The target was a DUF2190 domain-containing protein.

Target sequence: MATNFVEPGSTITIPATAAASGGDLVFAGSIFGIAAGDAAIGDSLDLELGKVWDLPKPSVDVVTVGAPIYWDAENKLATIDDDDSGNAKIGVAVAAAANGGATVRVRLNSSF

Starting minibinder: SEEEEEELSEEEIKAMKKKYRKYVAKLEKKGPSMKLIREIEREGNNAHDEAMKKLSSKKAKKKARKFSYKFQRILNSKKAAAEEEEEEEQ

Folding the sequences together gives this model.
């Protein structure tokens, strides 16, 4: 049995450096994930690094399946706009989303 | 040519910005209600979509998108205020 195993790694636990609500996309350096629950500063915060999530999008964005999805941290939106590399890529869309829709369905790909 | 395409793109973006200014002015004049905000949002989304159909370059599309995002931020702020007032009525 491997003695250096720690945990499965689909979820990580970090100390919260800012208050977080469950469902928030949280960045810790190059890694990011969905907050599993509410956390105050200093609490242990579990981040889900993968899976498929509905994230808020700019209403006007038209998204096709497979489109790369980026994170607009200032406005907390999952957007099709990479802002000339200013927005981190967070995954890809797994369903189409129309102009006027509130969310985009994203398969999260952390650590990129 | 690229210069000719850029000039046409700037005219389309200018037209879109003019529509957004008109929509914001309408909200400021009448005061925001959820009904008016939703109507204005639909019109703004349509204006964006029409511009995207006419624009051909990625650069022009990114520029237009930036103005659409700014407009959406204004609408979202007014939505939050209007929703808060409705809840306080209860």
């Amino acid at each position: 049995m491997a003695t250096n195993f720690v945990e499965p790694g689909s979820t990580i636990t970090i100390p919260a450096t800012a208050a977080a609500s469950g469902g928030d996309l949280v960045f810790a350096g190059s890694i990011f994930g969905i907050a599993a629950g509410d956390a105050a500063i200093g609490d242990s915060l579990d981040l889900e690094l993968g899976k498929v999530w509905d994230l808020p999008k700019p209403s006007v964005d038209v998204v096709t399946v497979g489109a790369p999805i980026y994170w607009d941290a200032e406005n907390k939106l999952a957007t099709i706009d990479d802002d000339d590399s200013g927005n981190a890529k967070i995954g890809v869309a797994v369903a189409a989303a129309a102009n006027g829709g509130a969310t985009v369905r994203v398969r999260l790909n952390s650590s990129f | 040519s690229e210069e000719e395409e850029e000039e046409l793109s700037e005219e389309e973006i200018k037209a879109m910005k003019k529509k957004y200014r008109k929509y914001v002015a309408k909200l400021e004049k009448k005061g925001p209600s959820m009904k008016l905000i939703r109507e204005i949002e639909r019109e703004g989304n349509n204006a964006h979509d029409e511009a995207m159909k006419k624009l051909s370059s990625k650069k022009a599309k990114k520029k237009a998108r930036k103005f659409s995002y700014k407009f959406q931020r204004i609408l979202n702020s007014k939505k939050a205020a209007a929703e808060e007032e409705e809840e306080e009525e209860q």

All structures and binding outcomes here were predicted by computer, not measured.

The first mutant was H48V+R65K+Q72E. Binder H48, on helix 2, rested against target V60. On helix 3, R65 lay against target I80 and D81, and Q72 grazed target S59. The mutant came out far behind in the prediction, with no reliable binding mode, so the starting design remained the parent sequence. Shortening positions 48 and 65 may have cost packing.

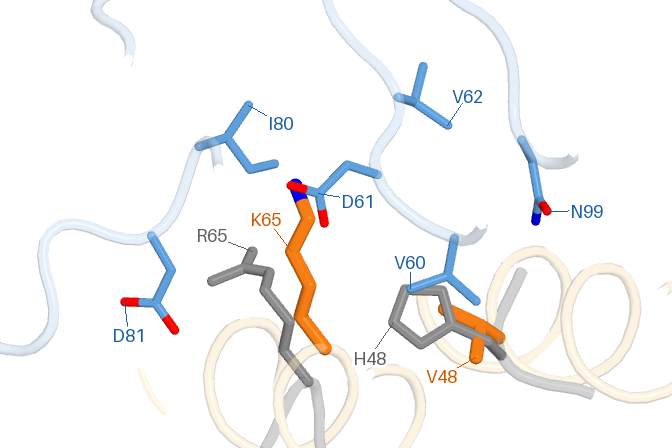
R65K and H48V overlaid on the parent's pose near target V60, I80 and D81, with old side chains gray, new ones orange and target residues blue. Dashes in these pictures mark polar contacts in a single prediction; some don't hold up in repeat predictions, and the text doesn't count them.

E41Y+K62R+Q72I changed two residues that brushed target S59, plus K62, which formed salt bridges from helix 3 to target D82 and D84. This was expected to hurt badly, and no convincing complex emerged. Arginine kept the charge, so its shape, or the lost polar groups near target S59, may have mattered.

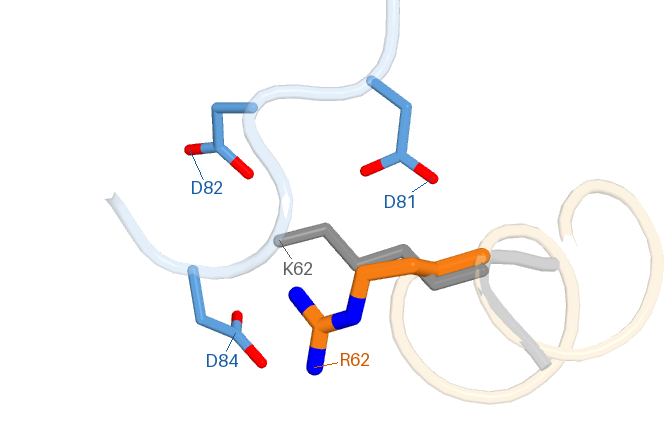
K62R overlaid on the parent's pose near target D81, D82 and D84.

H48F+R65F+Y69K altered the contacts with target V60, I80 and D81 and replaced Y69, whose ring met target P58 and whose hydroxyl hydrogen-bonded to target D61 and T79. It fell far behind in the prediction and could not be placed reliably. Lysine probably could not reproduce tyrosine's broad packing, while R65F removed a positive charge beside acidic residues.

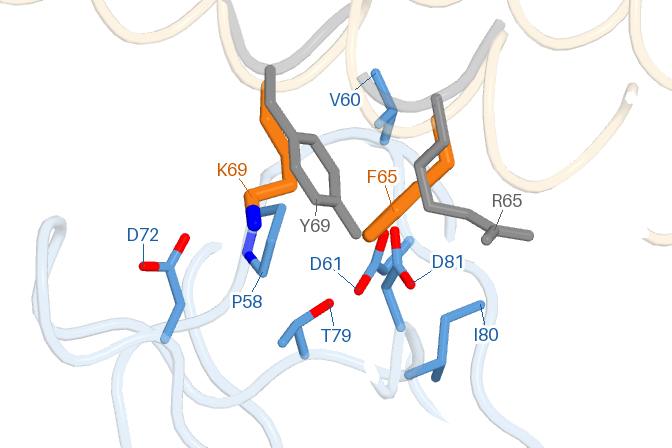
Y69K and R65F overlaid near target P58, D61, T79 and D81.

K62H+R65Q+Y69R replaced three helix 3 residues facing target aspartates 61, 81, 82 and 84. The prediction put it far behind, with its placement uncertain. Glutamine is neutral and histidine mostly so, which plausibly weakened the attraction despite the new arginine.

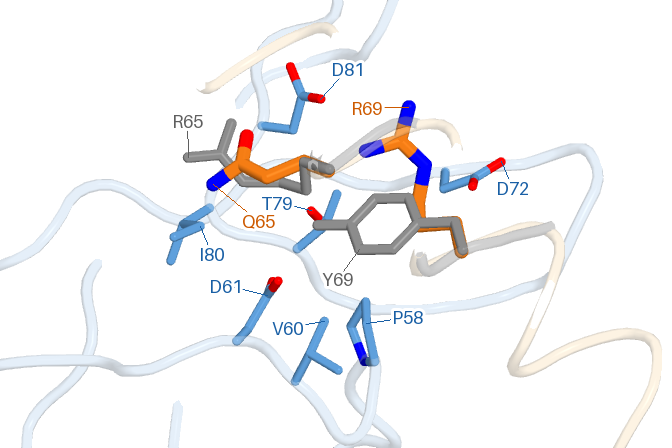
Y69R and R65Q overlaid near target P58, D61 and D81.

N45Q+H48Y+K62Y lengthened N45, a helix 2 residue hydrogen-bonded to target S59 and N99, and put tyrosines opposite target V60 and the D82/D84 pair. It was expected to hurt greatly and gave no dependable structure. Losing the lysine's salt bridges was one possible cause, and crowding at position 45 another.

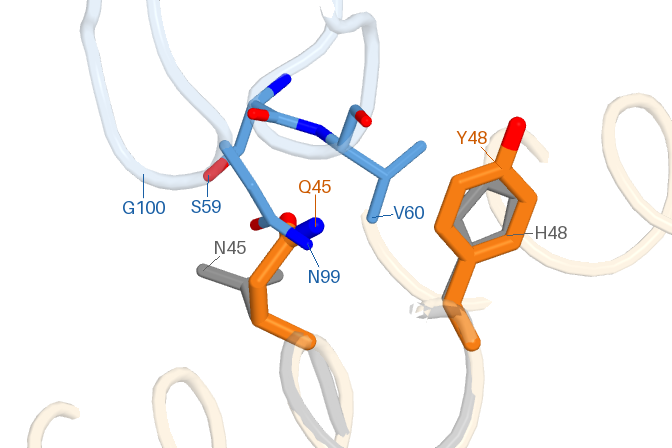
N45Q and H48Y overlaid near target S59, V60 and N99.

R21D+E43M+H48F combined two positions without steady target contacts, on helices 1 and 2, with the histidine against target V60. It came out ahead in the prediction and became the parent sequence. F48 still met target V60, while K62 and R65 gained salt bridges to target D81 and D61, respectively. E41 settled against target S59, although N45 lost some contact with target N99, and Y69 left target V60. Phenylalanine plausibly suited the nonpolar valine better, but its contribution was not isolated.

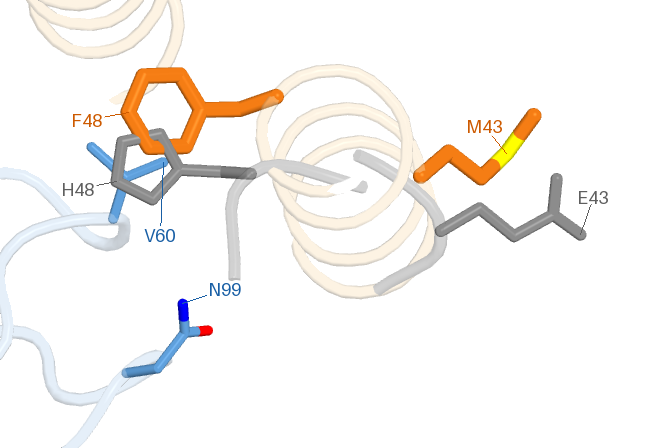
H48F and E43M, shown with target V60 and N99.

In R65F+S68F+R73H, the old residues had bridged to target D61, touched target V60, and lain along target N75 and K76, respectively. This mutant landed far behind in the prediction, without a credible docking arrangement. A lost salt bridge and a bulky ring in serine's small space were both reasonable suspects.

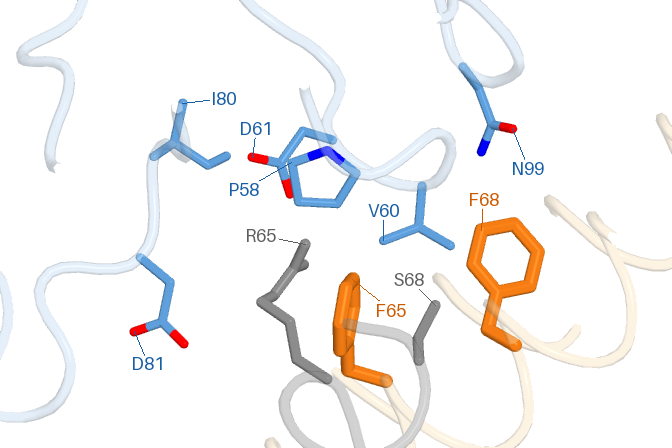
R65F and S68F near target V60, D61 and D81.

E41K+S68G+Q72E changed E41, against target S59, and S68, against target V60. It also replaced Q72, which by now touched target P58, S59 and L77 and hydrogen-bonded to that serine's backbone. The prediction came out about level, and the parent sequence was kept. K41 and G68 made only glancing contacts, but E72 retained the backbone bond. Contacts with target N99 shifted, including a new hydrogen bond from binder D49, perhaps offsetting the loss of the recently gained salt bridges.

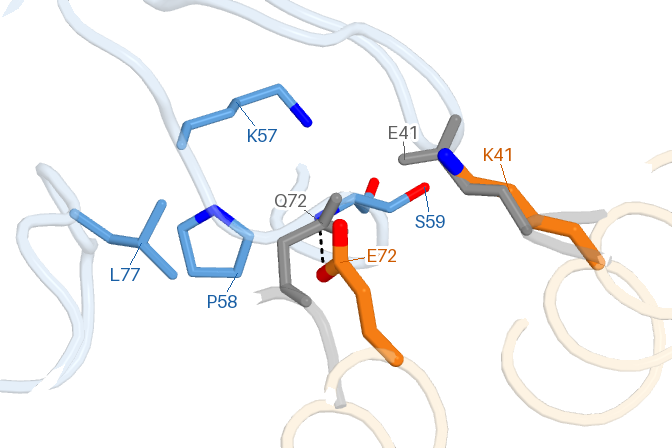
Q72E and E41K near target P58, S59 and L77.

D49Y+K62H+Q72E repeated the substitution beside target S59, while changing D49, which skimmed target N99, and K62, which paired with target D81, D82 and D84. It was expected to hurt severely, and its interface was unresolved. Since Q72E had been tolerated in another combination, the lost lysine or the added tyrosine seemed likelier causes.

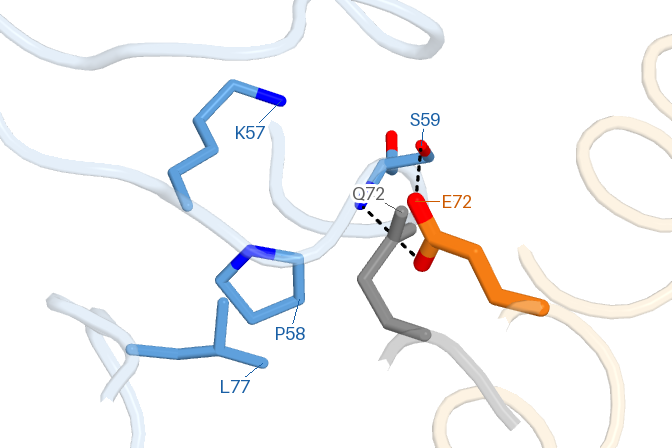
Q72E near target K57, P58, S59 and L77.

R65E+S68D+Y69F reversed the charge paired with target D61, put an acid beside target V60, and removed the hydroxyl bonded to target D61. It trailed far behind in the prediction, with no trustworthy complex. The new carboxylates were probably repelled by this acidic surface, so the hydroxyl's own value stayed unknown.

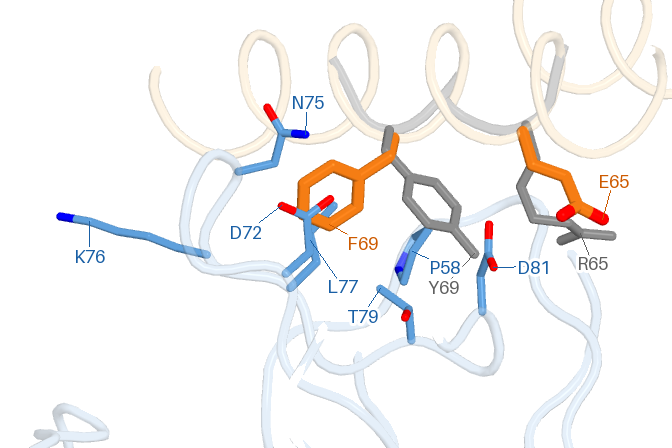
Y69F and R65E overlaid near target P58, L77, T79 and D81.

E41D+R65K+R73S shortened the side chains contacting target S59, D61 and N75, respectively. These substitutions were expected to hurt heavily and left the binder without a clear position. Lysine preserved the charge at 65, so arginine's reach may have mattered there, or the damage may have come from the other truncations.

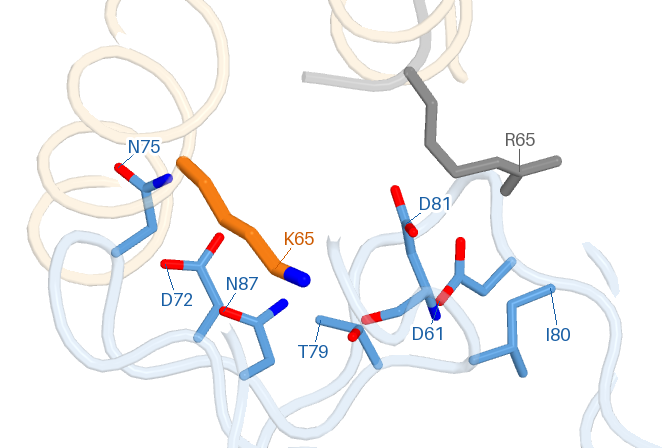
R65K overlaid near target D61, I80 and D81.

E41R+K66R+Q72M replaced two partners of target S59, along with K66, which formed a salt bridge to target D83. It came out far behind in the prediction, and no new contacts could be trusted. Methionine could not supply glutamine's hydrogen bonding, a plausible explanation that did not clear either arginine.

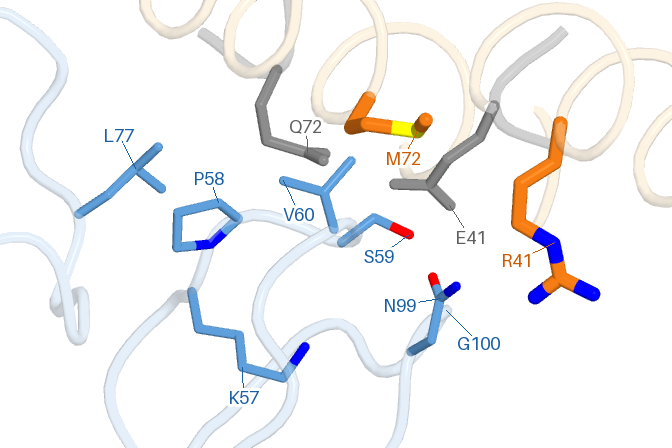
Q72M and E41R near target P58, S59 and L77.

N45L+R65I+S68T changed the asparagine bonded to target S59 and N99, the arginine paired with target D61, and the serine beside target V60. The prediction placed it far behind, without a settled binding mode. Losing the salt bridge probably contributed, and the two beta-branched residues may have suited helix 3 poorly.

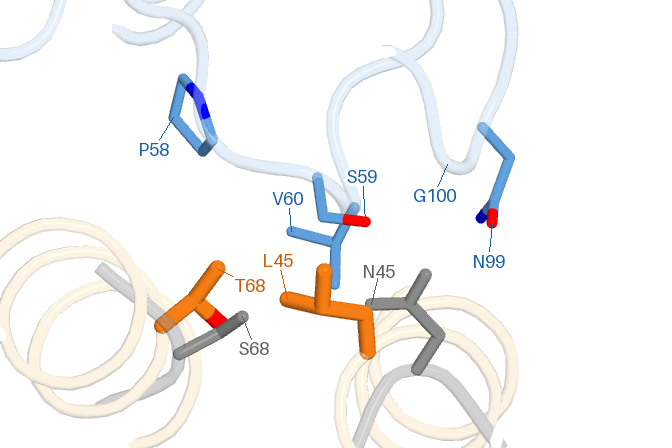
N45L and S68T overlaid near target S59, V60 and N99.

E41A+K66E+Y69E trimmed a contact with target S59, reversed the charge facing target D83, and replaced the ring lying across target P58, L77 and T79. It was expected to hurt greatly and yielded no reliable fit. Lost aromatic packing and repulsion between acids were the likely reasons.

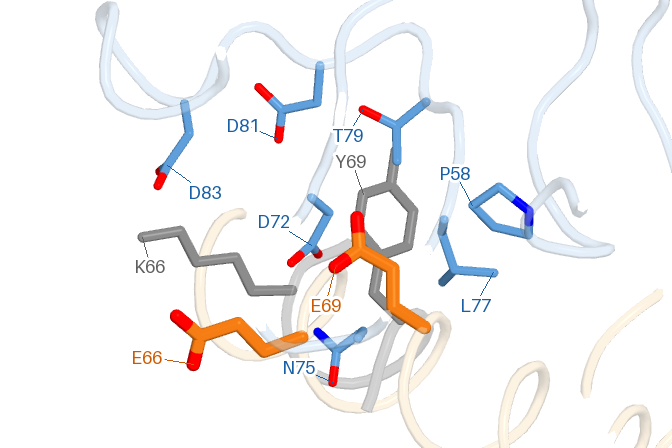
Y69E and K66E overlaid near target P58, L77, D81 and D83.

K66R+Y69S+R73Y changed the partner of target D83, the same tyrosine, and the arginine beside target N75 and K76. The mutant ended far behind in the prediction, its orientation unclear. Serine probably left a gap at 69 that a tyrosine one helical turn away could not fill.

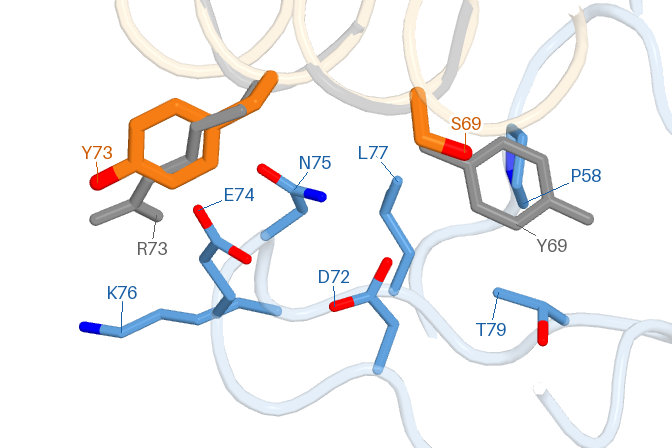
Y69S and R73Y overlaid near target P58, N75, K76 and L77.

N45V+F67V+A81E replaced the asparagine bonded to target S59 and N99, plus two helix 3 residues with no lasting target contact. It was expected to help, and all three substitutions entered the parent sequence. V45 gave up those hydrogen bonds and nestled against target S59, while Q72 gained another hydrogen bond to that serine. Y69 regained target V60, and R73 bonded to the backbone of target E74. A compact valine may have let the helices seat better, though the other substitutions could have acted indirectly.

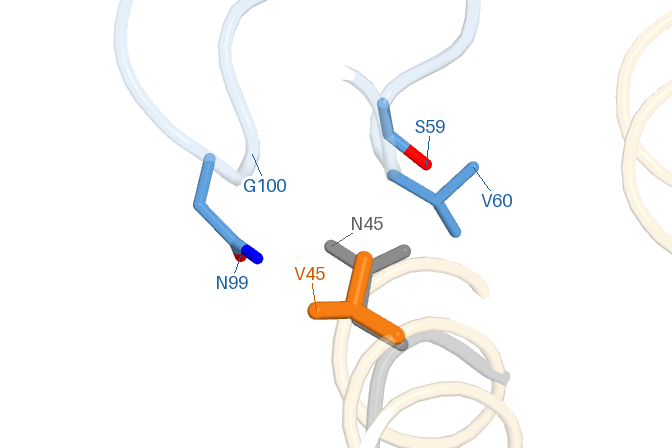
N45V near target S59, V60 and N99.

V45Y+F48Q+Q72M changed the nonpolar residues against target S59 and V60 and the glutamine bonded to target S59. It came out far behind in the prediction, lacking a convincing interface. Tyrosine may have crowded this target loop, while the other substitutions removed hydrophobic packing and hydrogen bonding.

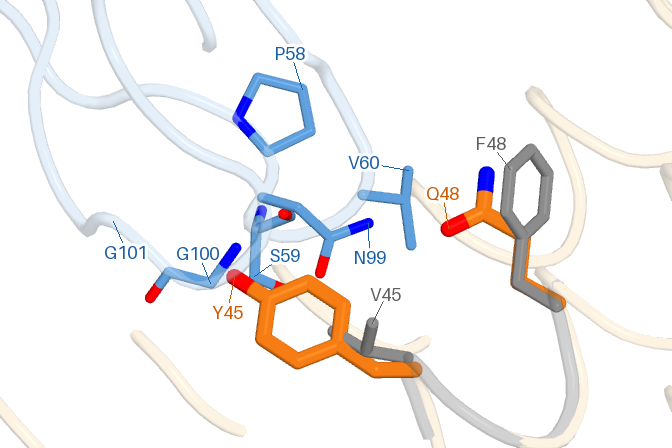
V45Y and F48Q overlaid near target S59, V60 and N99.

The best design carried R21D+E43M+N45V+H48F+F67V+A81E and came out far ahead of the start in the prediction, with a confidently modelled interface.

Final sequence: SEEEEEELSEEEIKAMKKKYDKYVAKLEKKGPSMKLIREIERMGVNAFDEAMKKLSSKKAKKKARKVSYKFQRILNSKKAEAEEEEEEEQ

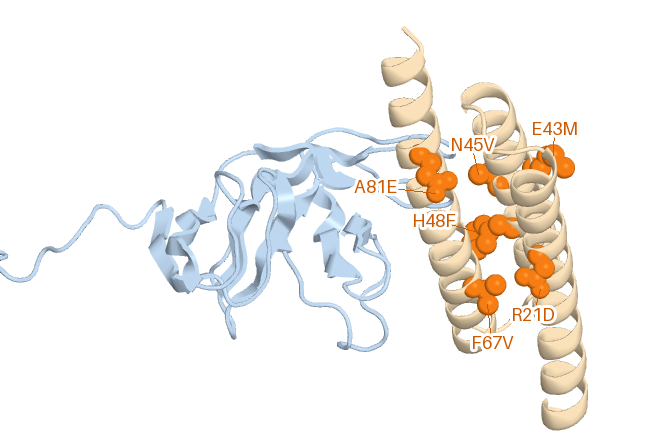
The final complex, with the target pale blue, the binder pale orange and side chains that differ from the start as orange spheres.

Overall, the predictions favored positive charge facing the target's aspartates: binder K62 against target D81, D82 and D84, R65 against target D61, and K66 against target D83. They also favored keeping Y69, which spanned target P58, V60, L77 and T79 while bonding to target D61, and R73 beside target E74 and N75. Every mutant altering one of these five binder positions fell far behind, even with charge preserved, although each carried other substitutions too.

Around target S59 and V60, the preferred binder had a compact valine at 45, phenylalanine at 48, a small residue at 68 and a hydrogen-bonding side chain at 72, while position 41 tolerated lysine in one combination. The predictions disfavored combinations that added bulk at 45 or 68, made 72 nonpolar, removed the ring at 69, or pointed new acids at the target's aspartates.